Side-chain swaps in a minibinder against ADP-ribosylation factor 6

The target is ADP-ribosylation factor 6: MGKVLSKIFGNKEMRILMLGLDAAGKTTILYKLKLGQSVTTIPTVGFNVETVTYKNVKFNVWDVGGQDKIRPLWRHYYTGTQGLIFVVDCADRDRIDEARQELHRIINDREMRDAIILIFANKQDLPDAMKPHEIQEKLGLTRIRDRNWYVQPSCATSGDGLYEGLTWLTSNYKS

The starting binder is: DNSKKYKLESIKVKKEGEYILVTVRLKNKEDIELEQTLFYPPDKDISEKKVLKEVKKQVKKFLKQ

Structure prediction before any mutation:
């Protein structure tokens, strides 16, 4: 369990953003990987970032969306980021277009140009979940030829797909 | 989960620009460090003292669970 993460990350130094709309499963992924849990439930005025450090790997985690005034604060965390993990609720068809808009806003920032892109197509255990190829199309990834991206089906509550996605990330990032 | 008991490392509050930032750091036996940074926008009714007090209360509750 800790052995699997140690094998995946080894002695690597890596800065990762883990982003997605609220309720996509980001905190559940961290909990399942035994990397953390939420500490506080502070009122939502403002902005909240969770940072998890495991050895030389740092995850910065927050919910995307919300007011435009907050977005300049996100750029503080873009510099030096080598991997973007974007978590998608594959059962939430109502917000997939919002997720696409947020994803593209992030990856088109100049500070994010060198980051590789892992999509966790999450909640695959649900019967009506969008399949990975549908997620690829709905997120507009099919048209992206100049970035290294990968769609990993996952179920955060069971852990399915999580280690496979992280292995892709550590195998492909630019150090 | 009892294997993940955390110890409070620090709670810091500061102003950065017009925002109040509160940073909570926790560490467990497996050297996983958790940090939560809260950015409060400018607001006449929000002060460093009030925010720090509220965050300390929630952290204490978290550590008892």
């Amino acid at each position: 369990m800790g052995k699997v993460l140690s094998k995946i990350f080894g002695n690597k130094e890596m800065r990762i953003l883990m982003l997605g709309l609220d309720a996509a499963g980001k905190t559940t992924i961290l909990y399942k990987l035994k990397l953390g849990q939420s500490v506080t439930t502070i009122p939502t005025v403002g902005f909240n970032v969770e940072t998890v450090t495991y050895k030389n790997v740092k995850f910065n985690v927050w919910d995307v969306g919300g007011q435009d005034k907050i977005r300049p604060l996100w750029r503080h965390y873009y510099t030096g980021t080598q991997g973007l993990i974007f978590v998608v609720d594959c059962a939430d068809r109502d917000r997939i277009d919002e997720a696409r808009q947020e994803l593209h806003r992030i990856i088109n920032d100049r500070e994010m140009r060198d980051a590789i892109i892992l999509i966790f197509a999450n909640k695959q255990d649900l019967p009506d979940a969008m399949k990975p190829h549908e997620i690829q199309e709905k997120l507009g990834l099919t048209r992206i030829r100049d970035r290294n991206w990968y769609v990993q089906p996952s179920c955060a509550t069971s852990g399915d797909g999580l280690y496979e996605g992280l292995t892709w990330l550590t195998s492909n990032y630019k150090s | 989960d009892n294997s993940k008991k955390y110890k409070l490392e620090s709670i810091k509050v500061k102003k950065e620009g017009e925002y109040i930032l509160v940073t909570v750091r926790l560490k467990n036996k497996e050297d996983i460090e958790l940090e939560q940074t809260l950015f409060y926008p400018p607001d006449k009714d929000i002060s460093e003292k009030k925010v720090l007090k509220e965050v300390k209360k929630q952290v204490k509750k978290f550590l008892k669970q």

Every structure and binding effect described here is a computational prediction, not a measurement.

For the p.Leu34Glu, p.Glu35Ala, p.Phe39Asn variant, predicted affinity declines steeply. All three sit on the binder's third strand, which pairs with a target strand. Originally, Leu34 rests against target Gly36 and Val52, Glu35 makes a backbone hydrogen bond with target Thr51, and Phe39 lies against target Phe47 and Leu73. The variant has no reliable placement. Making two hydrophobic side chains polar is a plausible cause, and the start remains the working design.

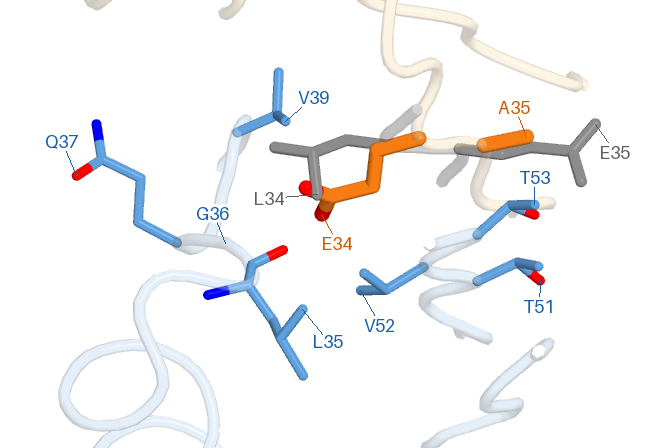
p.Leu34Glu and p.Glu35Ala, with the variant laid onto the earlier pose near target Gly36, Thr51 and Val52; old side chains are gray, new ones orange and target residues blue. Dashes in these pictures mark polar contacts in a single prediction; the text goes by what most predictions agree on, which may be fewer bonds.

In the p.Asp1Pro, p.Lys4Arg, p.Glu33Gln variant, modelled recognition of the target is about equal to the working design's. Binder position 1 has no lasting contact either way, and loop residue 4 goes from grazing target Lys34 to leaning on target Tyr31. Gln33 keeps the strand's bond to target Thr53, which runs through the backbone and needs no charge. The swaps are not kept.

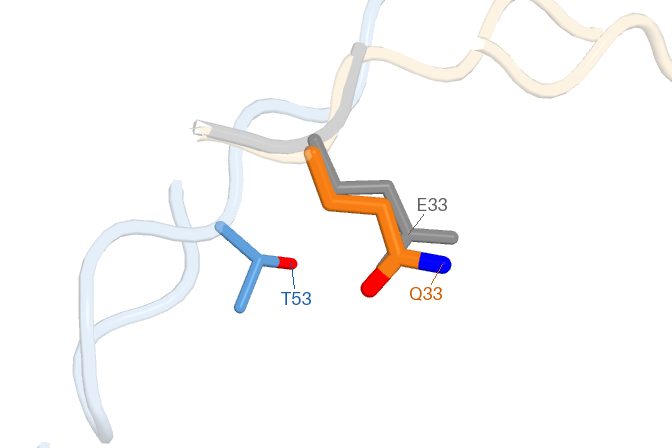
p.Glu33Gln beside target Thr53.

The combination p.Asp1Tyr, p.Ile32Asn, p.Phe62His is likely a setback for binding. Binder position 1 again stays clear of the interface. Ile32 rests on target Leu35, whereas Asn32 only brushes target Thr53 and Tyr54. On the binder's helix, Phe62 covers target loop residues Gln37, Ser38 and Val39; histidine keeps Val39 and bonds to the Ser38 backbone. The new bond may not repay the lost nonpolar surface.

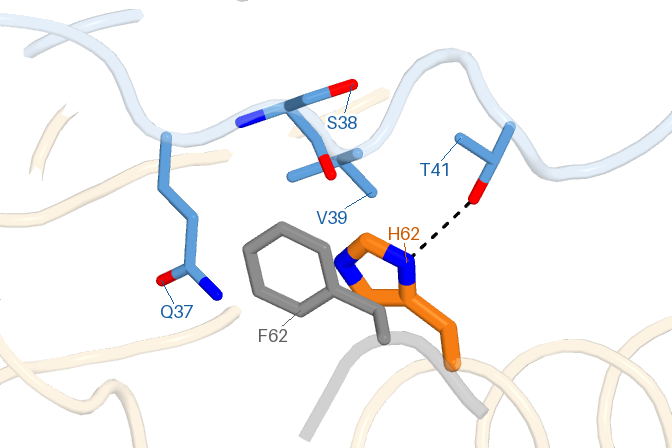
p.Phe62His with target Gln37, Ser38, Val39 and Thr41.

For the p.Phe39Tyr variant, predicted affinity improves. The binder's ring still lies against target Phe47 and Leu73, and now also touches and hydrogen-bonds to target Tyr77. The backbone pairing with Phe47 extends to target Gly46, while binder Leu38 and Tyr40 replace Pro41 against target Val45. Tyrosine seems to suit a hydrophobic patch with a polar partner at its edge, adding a hydroxyl without giving up the ring. This becomes the working design.

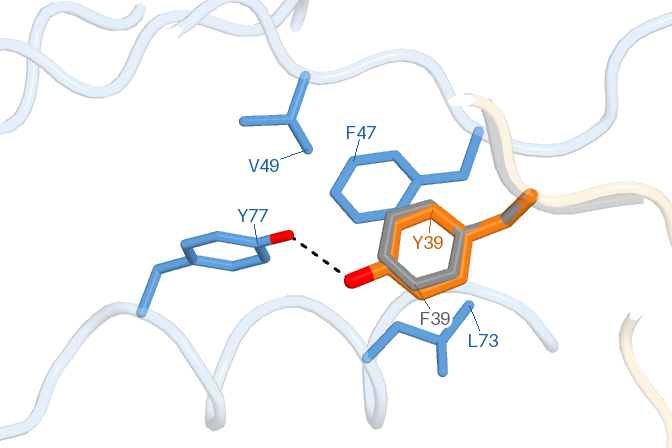
p.Phe39Tyr among target Phe47, Val49, Leu73 and Tyr77.

In the p.Ile32Val, p.Gln36Lys, p.Glu54Met variant, computed recognition is poorer than in the working design. Binder Val32 still reaches target Leu35. In mid-strand, Gln36 hydrogen-bonds to target Thr40 and Asn48, and lysine exchanges those bonds for a salt bridge with target Glu50. Helix residue 54 loses its contact with target Ile42, and binder Tyr39 loses its bond to Gly46. The decline cannot be pinned on one swap.

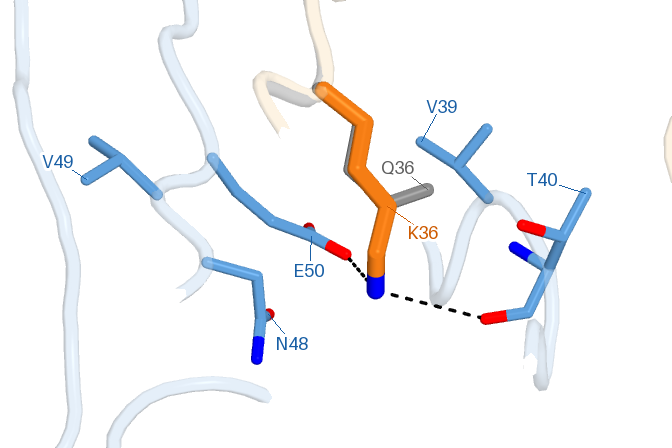
p.Gln36Lys with target Thr40, Asn48 and Glu50.

Together, p.Asp31Ile, p.Tyr39Gln and p.Phe62Arg are likely a major setback for binding. Binder loop residue 31 only skims target Thr53 in either form. Gln39 leaves the target's Phe47, Leu73 and Tyr77 for Val45, and Arg62 bonds to target Thr41 and the Val39 backbone. The binder shifts, its Glu33 pairing with target Thr51 instead of Thr53. Removing both rings may let the strand slip out of register.

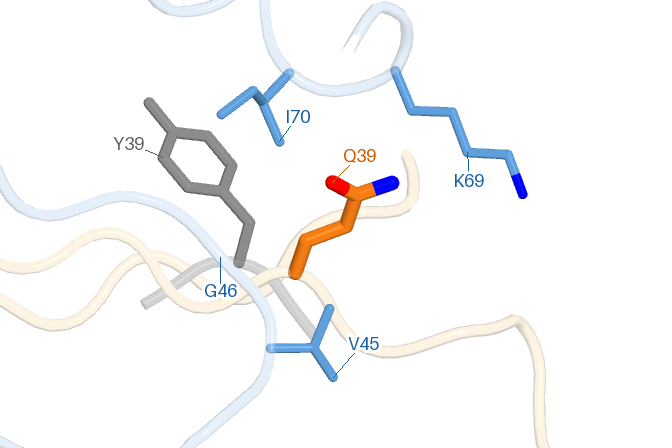
p.Tyr39Gln near target Val45, Gly46, Lys69 and Ile70, with the old binder laid onto the new pose.

For the p.Phe62Pro variant, modelled affinity declines. The binder's ring no longer covers target Gln37 through Val39, and proline hardly reaches Thr40. Binder Leu26 also loses target Val39, and Gln36 loses its bond to the Thr40 backbone. Phenylalanine probably helps hold this target loop against the binder, though proline, lacking a backbone hydrogen to donate, may also disturb the helix.

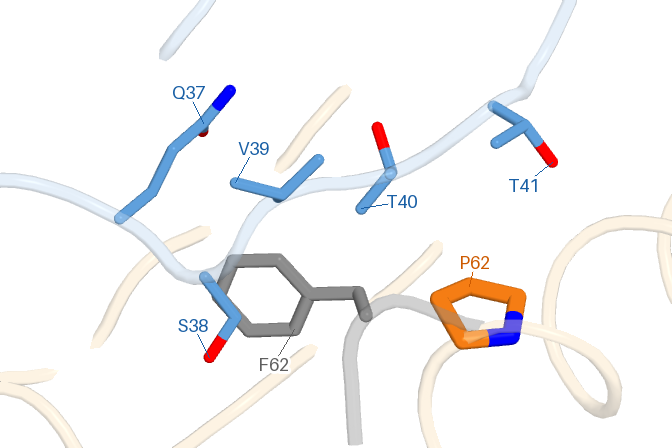
p.Phe62Pro against target Gln37 through Thr41.

In the p.Lys4Gln, p.Glu35Asp, p.Tyr39Leu variant, predicted recognition is far poorer than in the working design. Binder Gln4 replaces a like-charge approach to target Lys34 with a bond to its backbone, and Asp35 stays paired with target Thr51. Leu39 still touches target Phe47 and Leu73 but gives up Tyr77 and Gly46. Binder Leu34 also loses its packing. Hydrophobicity alone may be insufficient at position 39, although that swap is not isolated.

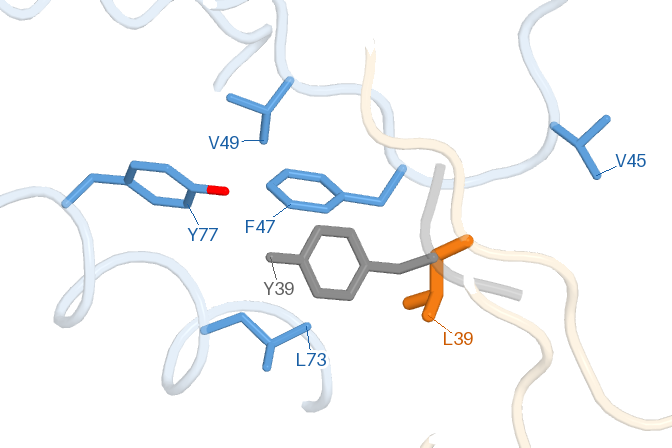
p.Tyr39Leu with target Phe47, Leu73 and Tyr77.

The set p.Leu34Ala, p.Tyr39Phe, p.Gln58Arg is likely a large setback for binding. Binder Ala34 meets target Ser38 instead of Gly36 and Val52, and Phe39 forfeits the bond to target Tyr77. On the helix, Gln58 lies against target Thr40 and Ile42 and bonds to the Thr41 backbone, whereas arginine only grazes Pro43 through Val45. The return to phenylalanine undoes an established gain, and the other two swaps may add to the cost.

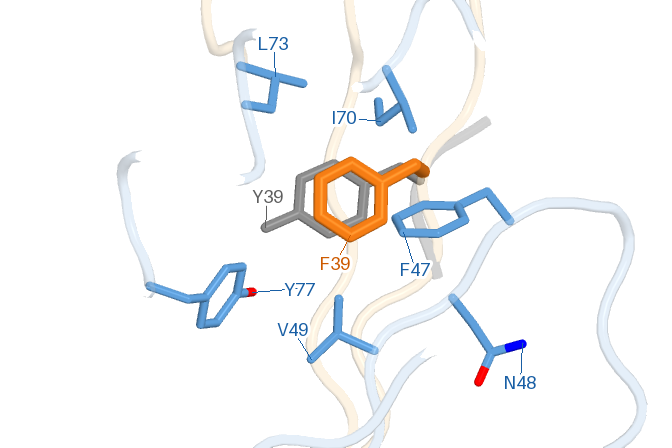
p.Tyr39Phe with target Phe47, Val49, Leu73 and Tyr77.

For the p.Glu35Ile variant, computed affinity holds steady. The binder's backbone bond to target Thr51 survives the change from a charged side chain to a branched, nonpolar one. Neighbouring Leu34 moves from target Gly36 and Val52 to Val39 at no evident cost. The working design keeps glutamate.

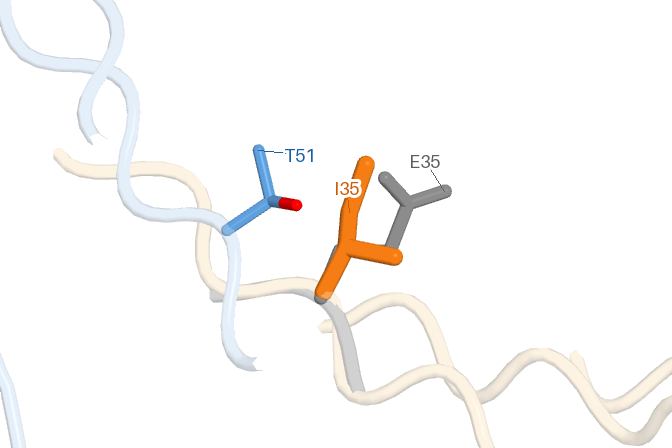
p.Glu35Ile beside target Thr51.

In the p.Glu35Asp variant, predicted recognition roughly matches the working design's. The shorter acid also stays paired with target Thr51, suggesting that binder position 35 contributes mainly its backbone. Leu34 again loses target Gly36 and Val52, so those particular contacts appear dispensable. This swap is not kept either, but its neutrality makes it an unlikely cause of the earlier loss alongside p.Tyr39Leu.

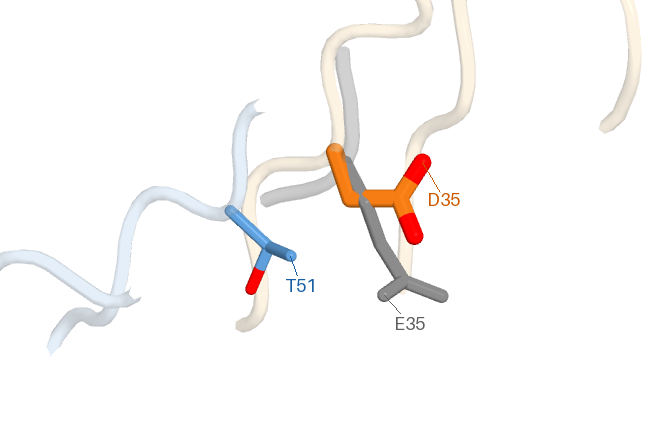
p.Glu35Asp next to target Thr51.

The combination p.Tyr19Trp, p.Glu35Lys, p.Glu54Met is likely an improvement in binding. On the binder's second strand, Tyr19 touches target Leu73, and the larger tryptophan spans both Ile70 and Leu73 on that target helix. Lys35 keeps the backbone bond to target Thr51 and adds packing against it, while Met54 retains only a faint contact with target Ile42. Broader hydrophobic coverage is a reasonable explanation, but no variant separates the three swaps. All enter the working design.

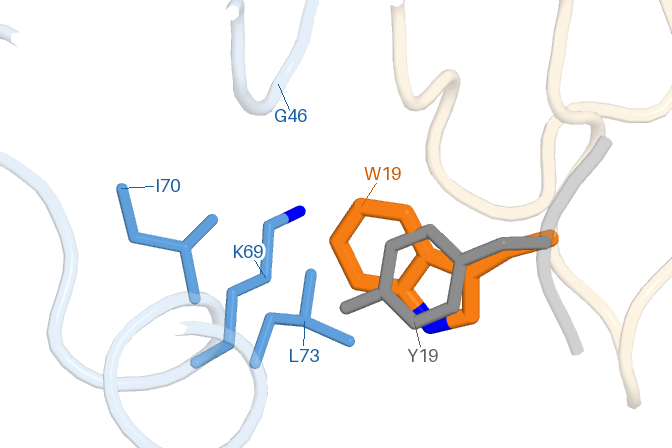
p.Tyr19Trp near target Lys69, Ile70 and Leu73.

For the p.Gln58Ser variant, modelled affinity is essentially unchanged. Serine still sits against target Thr40 and Ile42 and hydrogen-bonds to Thr41, now through that residue's backbone. The binder's helix apparently runs close enough to this loop for a small polar side chain to serve. Gln58 stays.

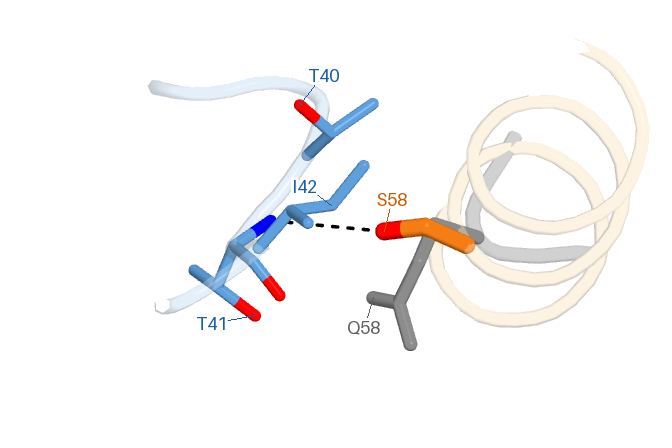
p.Gln58Ser with target Thr40, Thr41 and Ile42.

In the p.Gln36Met variant, computed recognition is poorer than in the working design. Methionine rests on target Val39 and loses the hydrogen bonds to Thr40 and Asn48. Elsewhere, binder Trp19, Leu26 and Leu34 lose target Ile70, Val39 and Val52, respectively. Glutamine's amide both donates and accepts hydrogen bonds, linking the target's loop and strand, and a nonpolar chain of similar size seems a poor substitute.

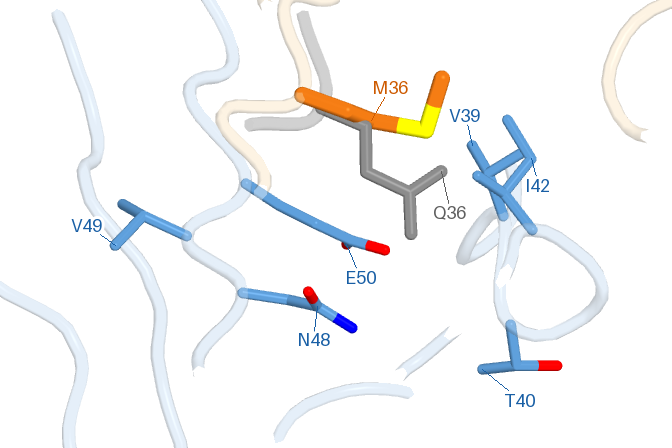
p.Gln36Met among target Val39, Thr40, Asn48 and Glu50.

Together, p.Ile32Val, p.Gln36Lys and p.Ile46Arg are likely a wash for binding. Binder Val32 keeps target Leu35 but not Tyr54, and loop residue 46 gains only a glancing contact with target Val45. Lys36 again forms a salt bridge with target Glu50, this time also bonding to the Val39 backbone. These polar contacts may compensate where methionine cannot. The first two swaps also appeared in a poorer variant, so their effect may depend on context. None is kept.

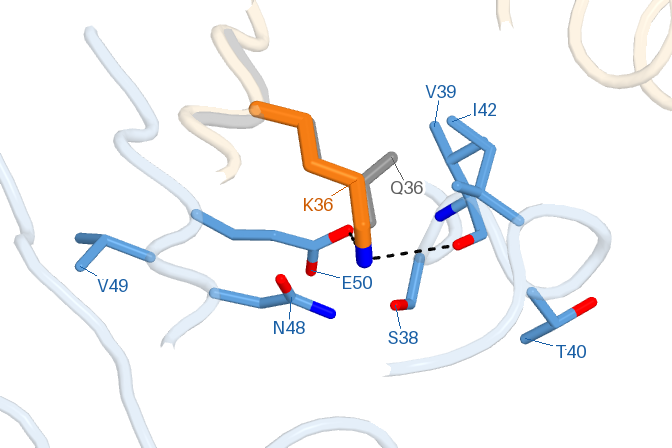
p.Gln36Lys near target Val39, Thr40, Asn48 and Glu50.

For the p.Ile32Val, p.Leu38Tyr, p.Lys61Ala variant, predicted affinity declines. Binder Val32 now only skims target Leu35 and Tyr54, and helix position 61 has no lasting contact before or after. Tyr38 lies against target Asn48 as leucine does, but binder Gln36 loses its packing on Thr40 and Asn48 and its bond to the Thr40 backbone. The bulkier ring may crowd that polar site, though the cause remains uncertain.

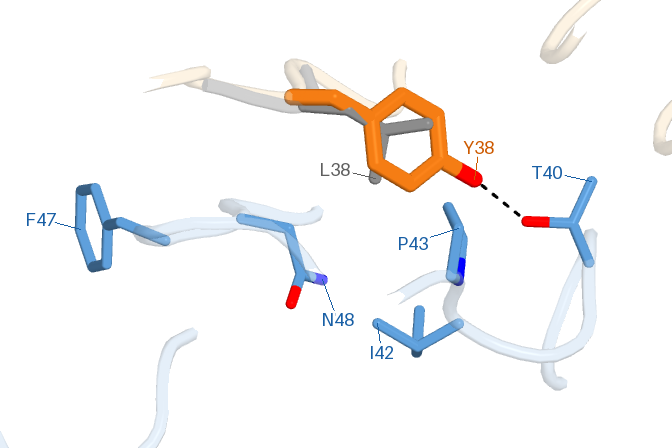
p.Leu38Tyr with target Thr40, Ile42 and Asn48.

In the p.Thr37Asp variant, modelled recognition is on a par with the working design's. Aspartate preserves the strand's backbone bond to target Val49 and adds a hydrogen bond to target Tyr77, while binder Trp19 gains target Lys69. The contacts do not explain the absence of a gain; the cost of stripping water from a carboxylate may offset them. Thr37 stays.

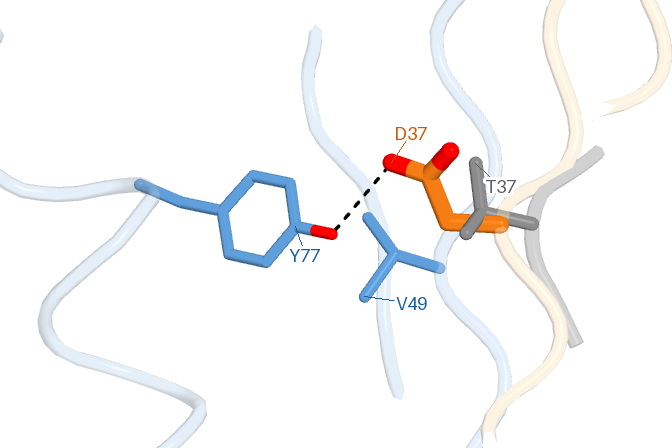
p.Thr37Asp with target Val49 and Tyr77.

The set p.Glu33His, p.Tyr39Met, p.Val55Tyr is likely a severe setback for binding. Binder His33 stays paired with target Thr53, and on the helix Tyr55 adds target Thr40 to valine's contact with Ile42. Met39, like leucine before it, keeps target Phe47 and Leu73 but loses Tyr77 and Gly46. That recurring pattern points to position 39, although the much larger residue at 55 could also strain the fit.

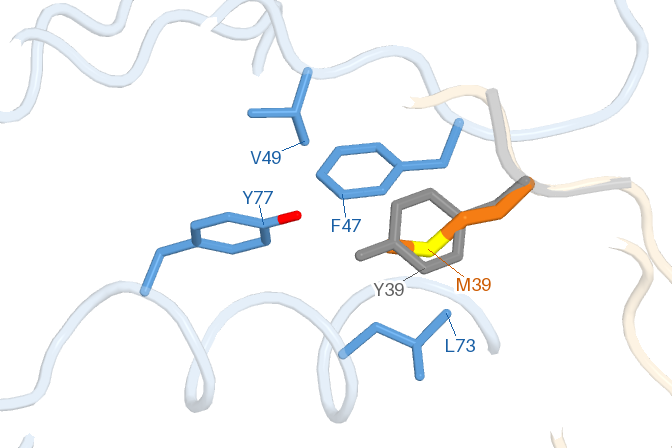
p.Tyr39Met among target Phe47, Val49, Leu73 and Tyr77.

For the p.Leu26Ile, p.Glu33Asp, p.Leu34Glu variant, computed affinity falls sharply. Binder Ile26, on the second strand, keeps target Val39, and Asp33 keeps target Thr53. Glu34 bonds to the backbone of target Gln37 and Ser38, but leaves Val52 and brings its negative charge close to target Glu50. Binder Gln36 also loses hydrogen bonds to target Thr40 and Asn48. Repulsion at a formerly nonpolar position is the most plausible explanation.

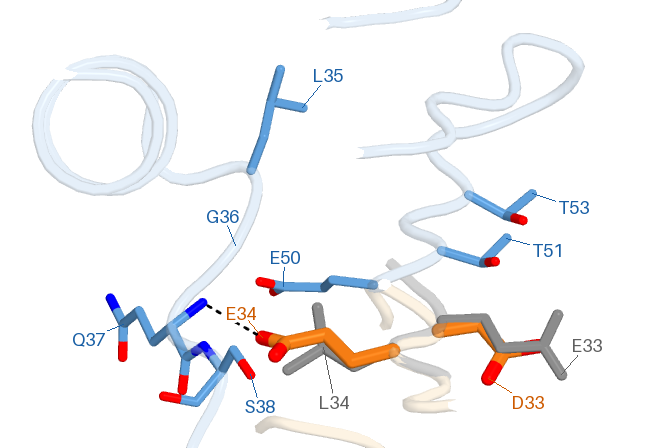
p.Leu34Glu and p.Glu33Asp near target Gln37, Ser38, Glu50 and Thr53.

The best design overall carries p.Tyr19Trp, p.Glu35Lys, p.Phe39Tyr and p.Glu54Met. It has a confidently modelled interface and is predicted to bind far better than the start.

Its sequence is: DNSKKYKLESIKVKKEGEWILVTVRLKNKEDIELKQTLYYPPDKDISEKKVLKMVKKQVKKFLKQ

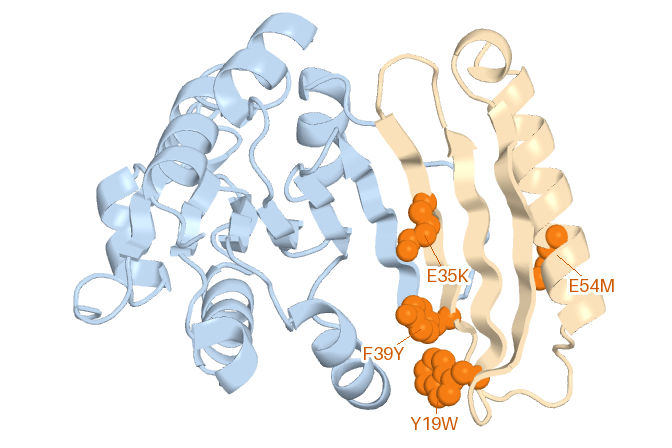
The whole final complex, with the target pale blue, the binder pale orange and the side chains that differ from the start as orange spheres.

The predictions favor a binder strand that pairs through its backbone with target Phe47, Val49, Thr51 and Thr53, using binder positions 39, 37, 35 and 33. The last three tolerate some variety of side chain. At 39 the preference is tyrosine, with a ring for target Phe47 and Leu73 and a hydroxyl for Tyr77. Tryptophan at binder position 19 extends the hydrophobic cover to target Ile70, though its benefit is seen only alongside other swaps.

Along the target's loop, the models favor a polar residue at binder position 36, either glutamine for Thr40 and Asn48 or, less consistently, lysine for Glu50. They also favor phenylalanine at 62 over target Val39, glutamine or serine at 58 beside target Thr41, and nonpolar side chains at 32 and 34.

The clearest things to avoid are methionine at binder position 36, proline at 62 and removal of the hydroxyl at 39. Combined swaps also argue against any nonaromatic residue at 39 and against replacing Leu34, especially with an acid that approaches target Glu50.